# Shaping a nanobody against a DUF2917 family protein

A serine at the end of a target strand forms hydrogen bonds with both CDR1 and CDR3, two binding loops of the starting nanobody. The target is a DUF2917 family protein from Betaproteobacteria.

Target sequence: MSTCREMTLRDGEILSLSHARGREITVLAGRLWITEEASNDDVWLEAGQHANLSGDGLAVIESVGASCVEIH

Starting nanobody: QVQLVESGGGLAQAGGSLRLSCAASGRIDSTYLMAWFRQPPGKEREFVAAGTLSGDRTYYADSVKGRFTISRDNAKNTVYLQMNSLKPEDTAVYYCAAAEFAIVSRPEYYDYWGQGTQVTVSS

This is the structural model for those sequences.
Amino acid sequence: MSTCREMTLRDGEILSLSHARGREITVLAGRLWITEEASNDDVWLEAGQHANLSGDGLAVIESVGASCVEIH
Amino acid sequence: QVQLVESGGGLAQAGGSLRLSCAASGRIDSTYLMAWFRQPPGKEREFVAAGTLSGDRTYYADSVKGRFTISRDNAKNTVYLQMNSLKPEDTAVYYCAAAEFAIVSRPEYYDYWGQGTQVTVSS
């Protein structure tokens, strides 16, 4: 993907998301490391993958390399 | 909905310390991201530090890491910025900001802002 029109994260940038439950993260390019407040299990997403956030607190999404992400 | 009020700015000498406070009121809960940004003279606003009101997560710009500490008082919905080992390049207007959804280092993602407090560090 040569151009990202959704949300672009630079290497190491952090996206913080309150009240994450019910949101879906889709990786269009790059790789994300996701943690949720109530769980400390890591979720790794690569391009073409998605995850549904299930915690009703804080989600923290870290970009590994440059990433293009879609959040619903 | 959310009001932010900064205090604690002022004049310090290089190597000195200041403590900034940001009191939040309105519809805010422990999952909000609270951040400090600063605007040096003639420059754009830049990220300094951020943390959640829960206190579980903190983030720092490289230029302040090890010198500044963000902390909080849950009972008062207040965040603090302890500024140690101050340098003349820390001179700026410091702003408190809050968001439910933000790329932490990017000011355009923050919905609520205080009026700012001047910090001046003399050599």

Numbering runs sequentially along each chain, without an antibody scheme, making that serine S18. All structures and outcomes here are computed, and none is confirmed by experiment. Each candidate changes the incumbent, the best binder so far, and is compared with it.

## Candidate 1: D56S and F101N

Binder D56, in CDR2, sits near the like-charged target E37, while F101, in CDR3, rests against target M7, L15, L17 and I71. Would D56S with F101N count as affinity-maturing?

Prediction: Yes, modelled affinity matures, and this candidate becomes the incumbent. S56 hydrogen-bonds to target E37, plausibly relieving repulsion. N101 touches target L17 and bonds to the S18 backbone, while binder Y109 loses its packing against target M7. Neither change can yet take sole credit.

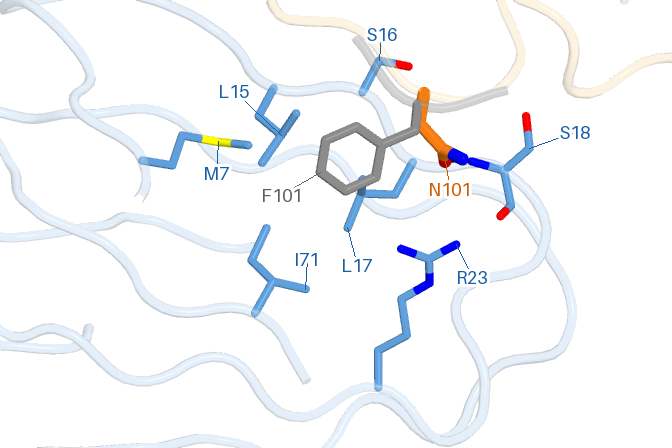
F101N beside target M7, L15, L17, S18 and I71, with the old side chain gray, the new one orange and target residues blue. Throughout, dashed lines are the polar contacts of just the one model drawn; the text follows the consensus of the predictions, so the two can differ.

## Candidate 2: Y59D

Binder Y59, in CDR2, lies against target I14. What would you expect from Y59D?

Prediction: Expect much weaker binding, so the incumbent stays. D59 still reaches target I14, but a small charged group is probably a poor substitute for a ring beside that hydrophobic residue. Binder T31 also loses a hydrogen bond to target S18.

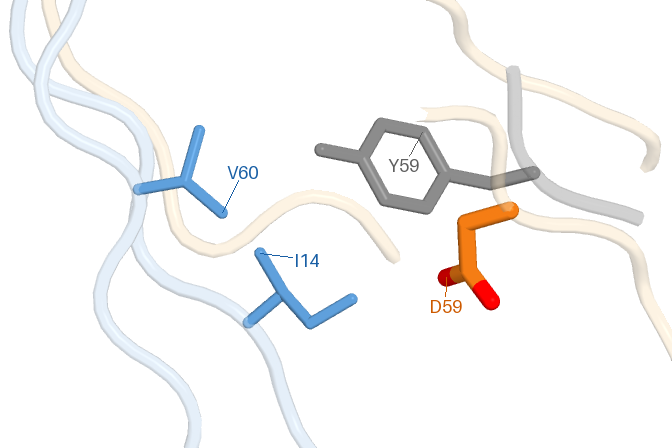
Y59D beside target I14 and V60.

## Candidate 3: V104L

Binder V104, in CDR3, pairs backbone to backbone with target I14 and nestles against it. Is V104L a gain-of-affinity substitution?

Prediction: No, it reduces predicted affinity and is dropped. Leucine keeps those contacts, but binder T31 loses packing and a hydrogen bond at target S18. The longer side chain may nudge the binder out of position.

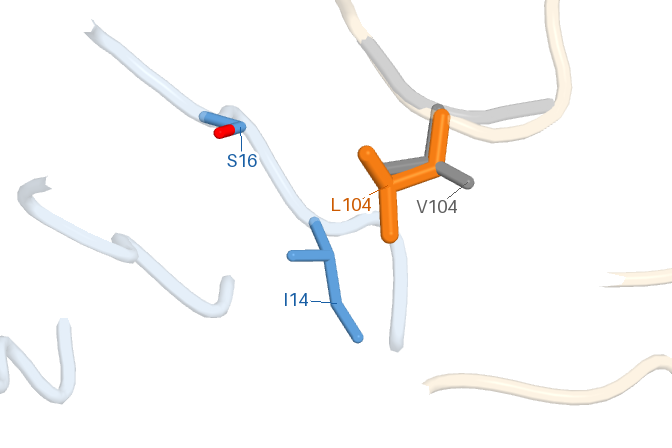
V104L beside target I14 and S16.

## Candidate 4: Y109W

Binder Y109, in CDR3, only grazes target M7. Can Y109W be regarded as beneficial for engaging the target?

Prediction: Yes, it is computed to be beneficial and is carried forward. W109 settles against target M7, probably because its larger ring system reaches the flexible, nonpolar methionine more readily.

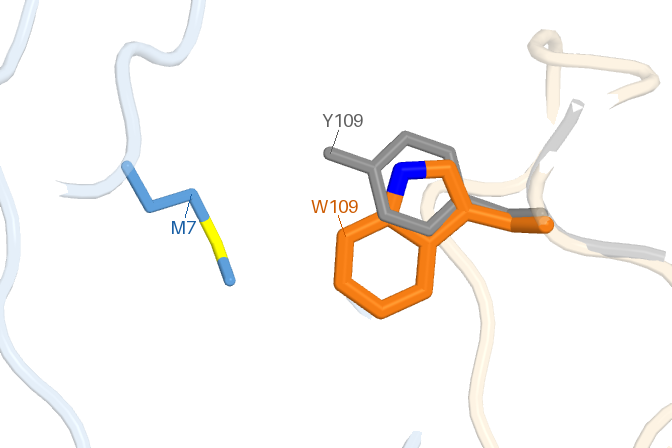
Y109W beside target M7.

## Candidate 5: E100K

Binder E100, in CDR3, holds target S18 through backbone hydrogen bonds. Could E100K alter the strength of the interaction?

Prediction: Yes, it is expected to weaken it, and E100 stays. K100 keeps the backbone bonds, but binder T31 loses its own hydrogen bonds to target S18. The charge reversal may disturb neighbouring CDR1.

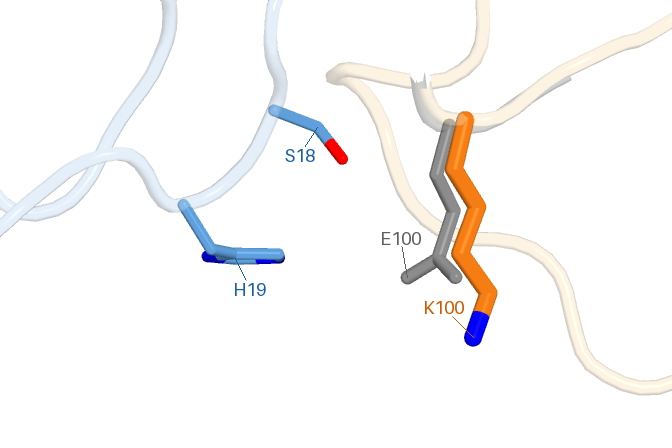
E100K beside target S18 and H19.

## Candidate 6: S54N and A102Y

Binder S54, in CDR2, skims target E37, and A102, in CDR3, pairs with the backbone of target S16. Would S54N with A102Y be considered affinity-maturing?

Prediction: No, the pair sharply erodes modelled affinity and is discarded. N54 finds no lasting contact, while Y102 keeps the backbone bond and presses against target S16. Binder T31 loses its hydrogen bonds to target S18. Crowding by tyrosine is plausible, but the two changes cannot be separated.

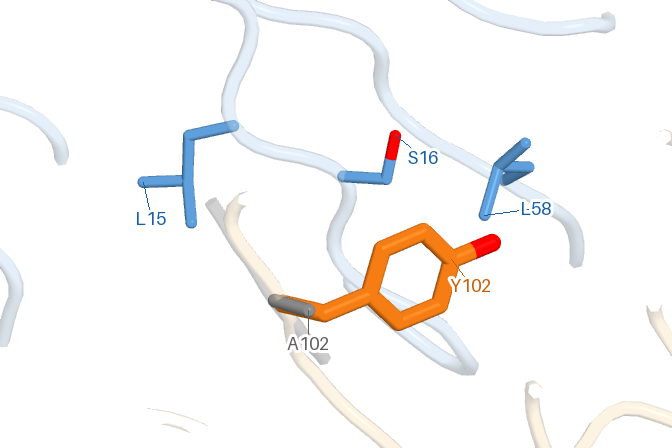
A102Y beside target L15, S16 and L58.

## Candidate 7: T31I

Binder T31, in CDR1, hydrogen-bonds to target S18 and fits against S18 and G57. What would you expect if T31I were applied?

Prediction: Expect far weaker binding, so T31 remains. I31 has no stable target contact, binder D29 lets go of target H19, and binder E100 loses its backbone pairing with target S18. Binder Y32 moves onto those target residues without compensating. The threonine hydroxyl, absent from isoleucine, probably helps anchor the loop.

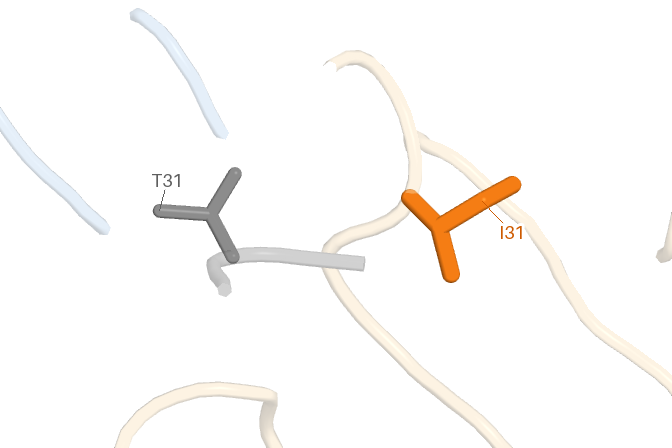
T31I, with the old binder laid onto the new pose and no target residue close enough to draw.

## Candidate 8: Y32W

Binder Y32, in CDR1, just brushes target S18. Is Y32W a gain-of-affinity substitution?

Prediction: Yes, predicted affinity improves, and W32 joins the incumbent. Tryptophan touches target S18 just as lightly, so the contacts do not explain the gain.

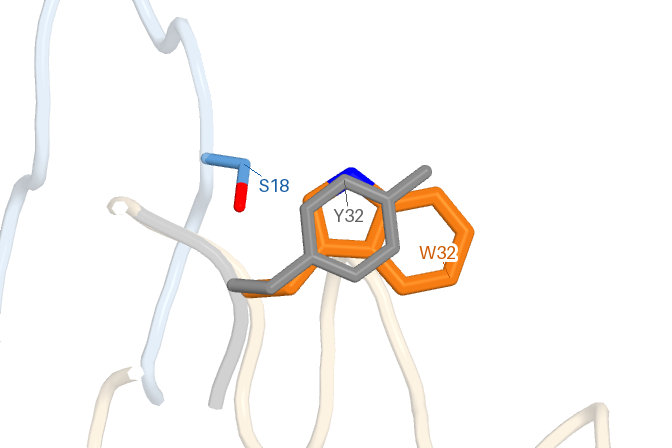
Y32W beside target S18.

## Candidate 9: N101Y

Binder N101 touches target L17 and hydrogen-bonds to the S18 backbone. Can N101Y be regarded as beneficial?

Prediction: No, it is computed to be detrimental and is not kept. Y101 still meets target L17, but appears to give up the hydrogen bond without gaining any packing in return.

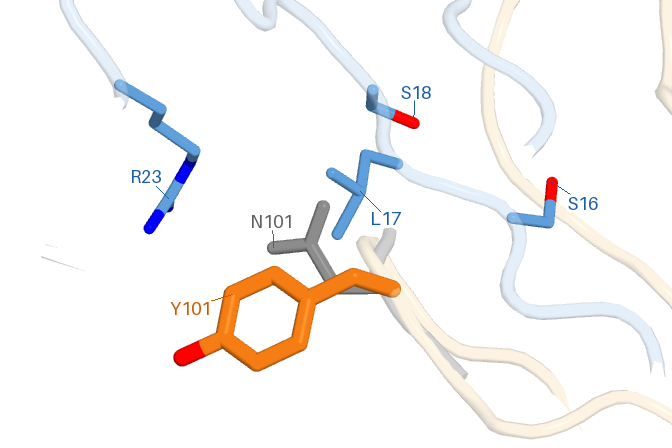
N101Y beside target S16, L17, S18 and R23.

## Candidate 10: I103L

Binder I103, in CDR3, sits among target M7, L9 and E13. Could I103L alter the strength of the interaction?

Prediction: Unlikely; predicted binding stays similar, and the incumbent stands. Leucine trades target M7 for L15 and keeps the other contacts, suggesting that an aliphatic side chain of equal size serves about as well.

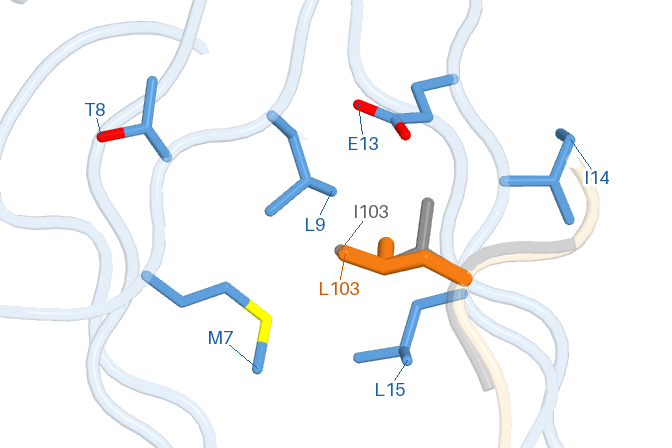
I103L beside target M7, L9, E13 and L15.

## Candidate 11: N101F

Binder N101 still contacts target L17 and the S18 backbone. Would N101F, which restores the starting residue, count as affinity-maturing?

Prediction: No, modelled affinity stays about flat, and N101 remains. F101 loses the hydrogen bond but spreads across target M7, L15, L17, R23 and I71, apparently a fair exchange that tyrosine does not achieve. This points to D56S as the source of the first candidate's gain, although the binder has since changed elsewhere.

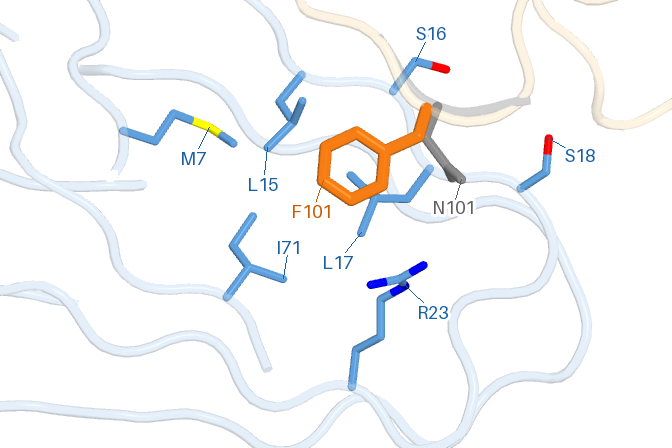
N101F beside target M7, L15, L17, R23 and I71.

## Candidate 12: R57K and Y59N

In CDR2, binder R57 forms a salt bridge with target E37 and leans on V60, while binder Y59 covers target I14. What would you expect from R57K with Y59N?

Prediction: Expect much weaker binding, so neither is kept. K57 lies against target L58 and V60 without the salt bridge, and N59 scarcely reaches target I14. Either loss could contribute.

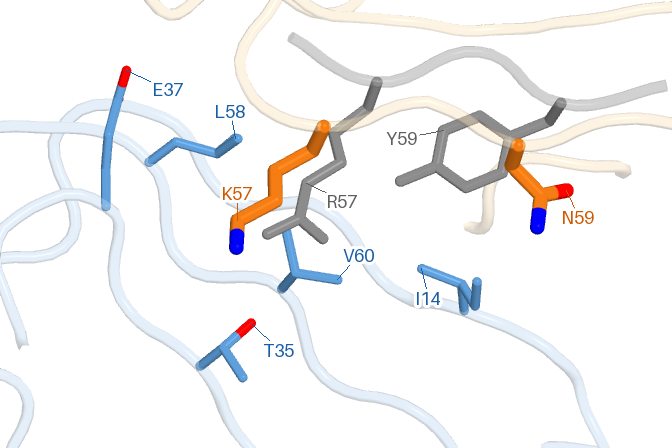
R57K and Y59N beside target I14, E37, L58 and V60.

## Candidate 13: L33R

Binder L33, in CDR1, rests on target S16. Is L33R a gain-of-affinity substitution?

Prediction: No, predicted affinity is essentially unchanged, and L33 stays. R33 keeps the contact and adds a hydrogen bond to target S16. The cost of partly burying a charge may cancel that benefit.

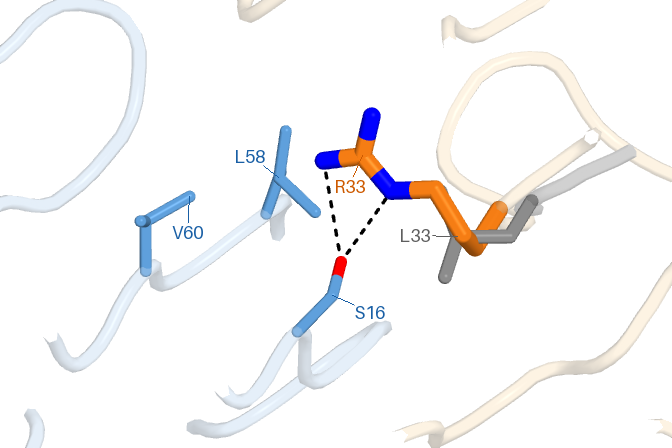
L33R beside target S16, L58 and V60.

## Candidate 14: D29Y and N101I

Binder D29, in CDR1, touches and hydrogen-bonds to target H19, while binder N101 meets target L17 and bonds to the S18 backbone. Can D29Y with N101I be regarded as beneficial?

Prediction: No, the pair is computed to be detrimental and is dropped. Y29 and I101 still touch target H19 and L17 respectively, but neither keeps its hydrogen bond. Those losses probably matter, in unknown proportion.

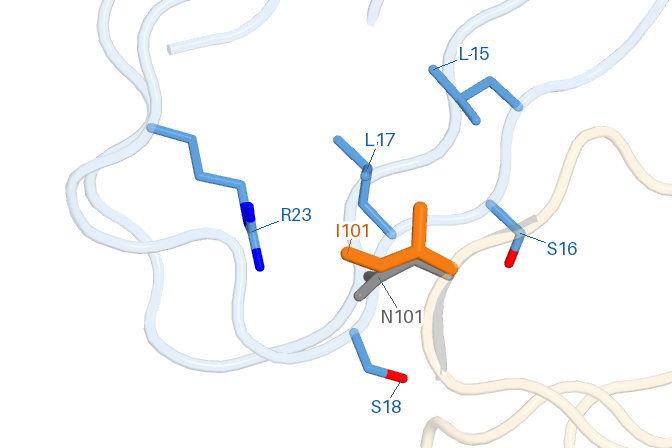
N101I beside target L15, L17, S18 and R23.

## Candidate 15: I103S

Binder I103 is tucked against target M7, L9 and E13. Could I103S alter the strength of the interaction?

Prediction: Yes, it is expected to weaken it, so I103 stays. Serine hydrogen-bonds to target E13 but leaves M7 and L9, and binder R106 loses its bond to the target T8 backbone. The polar contact apparently cannot replace the hydrophobic packing.

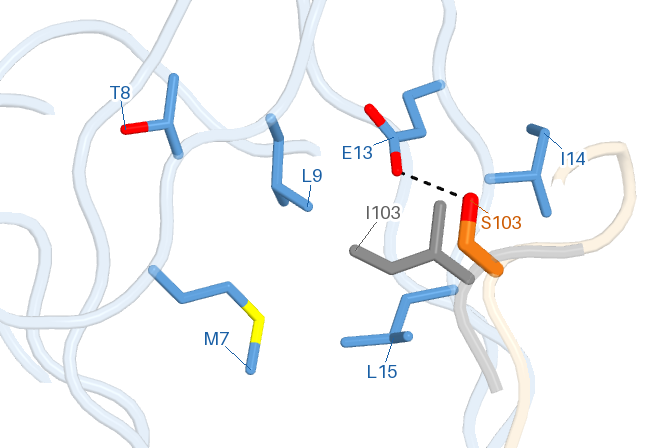
I103S beside target M7, T8, L9 and E13.

## Candidate 16: R57E

Binder R57 pairs its positive charge with target E37 and touches V60. Would R57E be considered affinity-maturing?

Prediction: No, it erodes modelled affinity and is set aside. E57 still touches target V60, but the salt bridge disappears, as does the bond from binder S56 to target E37. Repulsion between the acids is a likely cause.

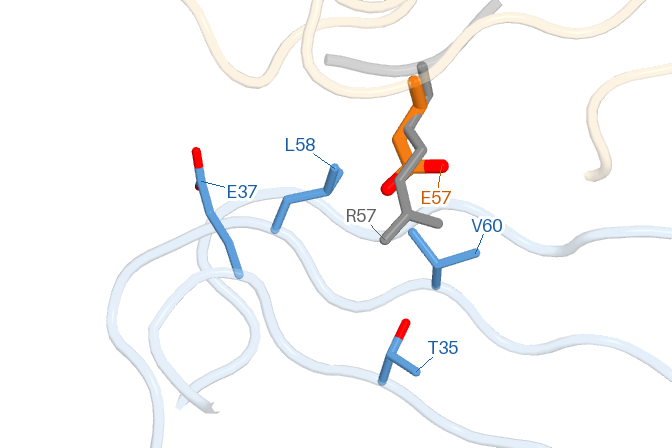
R57E beside target T35, E37, L58 and V60.

## Candidate 17: I103Y

Binder I103 occupies the patch formed by target M7, L9 and E13. What would you expect from I103Y?

Prediction: Expect far weaker binding, so the incumbent holds. Y103 keeps those contacts and adds target L15, yet binder T31 and E100 both lose backbone hydrogen bonding to target S18. The bulky ring may lever the loops out of place.

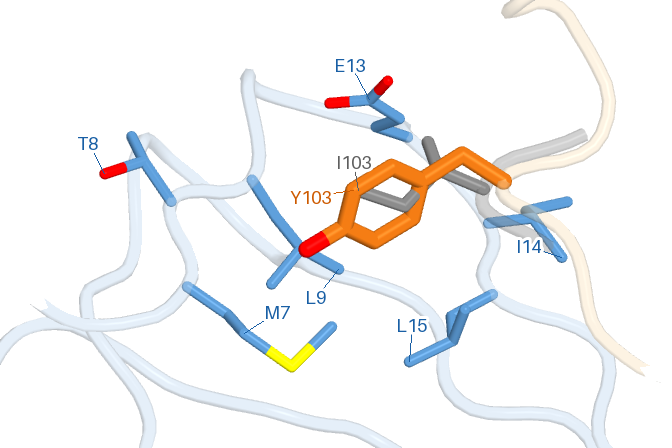
I103Y beside target M7, L9, E13 and L15.

## The resulting design

The best design is candidate 8, carrying Y32W, D56S, F101N and Y109W. It is predicted to bind far better than the start, and its interface is modelled with confidence.

Final nanobody: QVQLVESGGGLAQAGGSLRLSCAASGRIDSTWLMAWFRQPPGKEREFVAAGTLSGSRTYYADSVKGRFTISRDNAKNTVYLQMNSLKPEDTAVYYCAAAENAIVSRPEWYDYWGQGTQVTVSS

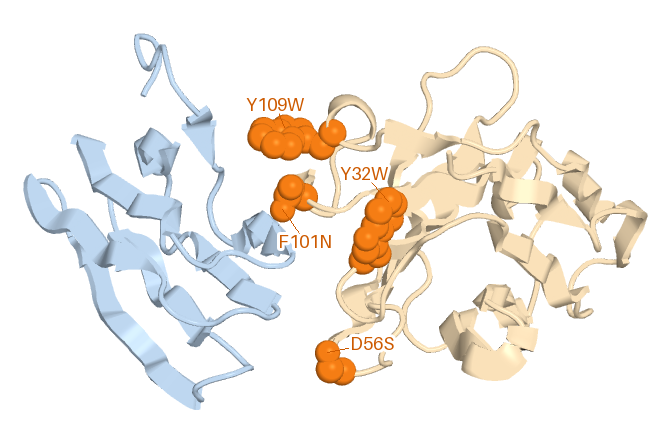
The whole final complex, with the target pale blue, the binder pale orange and side chains that differ from the start as orange spheres.

## What does this target want from a binder?

The predictions favor a CDR3 that runs alongside the target strand, with the backbones of binder E100, A102 and V104 bonded to target S18, S16 and I14. Binder T31 secures the S18 end, and its hydrogen bonding suffers in many of the poorer candidates, even when the change lies elsewhere.

On the nonpolar surface, they favor isoleucine or leucine at binder position 103, valine at 104, tryptophan at 109 against target M7, and tyrosine at 59 against target I14. Binder position 101 accepts either a hydrogen-bonding asparagine or a broadly packed phenylalanine. Near target E37, they favor binder R57 and probably a neutral serine at 56. Binder W32 is also preferred, for no evident reason in the contacts.

The predictions argue against acids facing target E37, small polar residues at binder positions 59 and 103, tyrosine at 101 or 103 and possibly 102, lysine at 100, and isoleucine at 31. Extra packing does not appear to pay when it costs the hydrogen bonds that binder T31 and E100 make to target S18.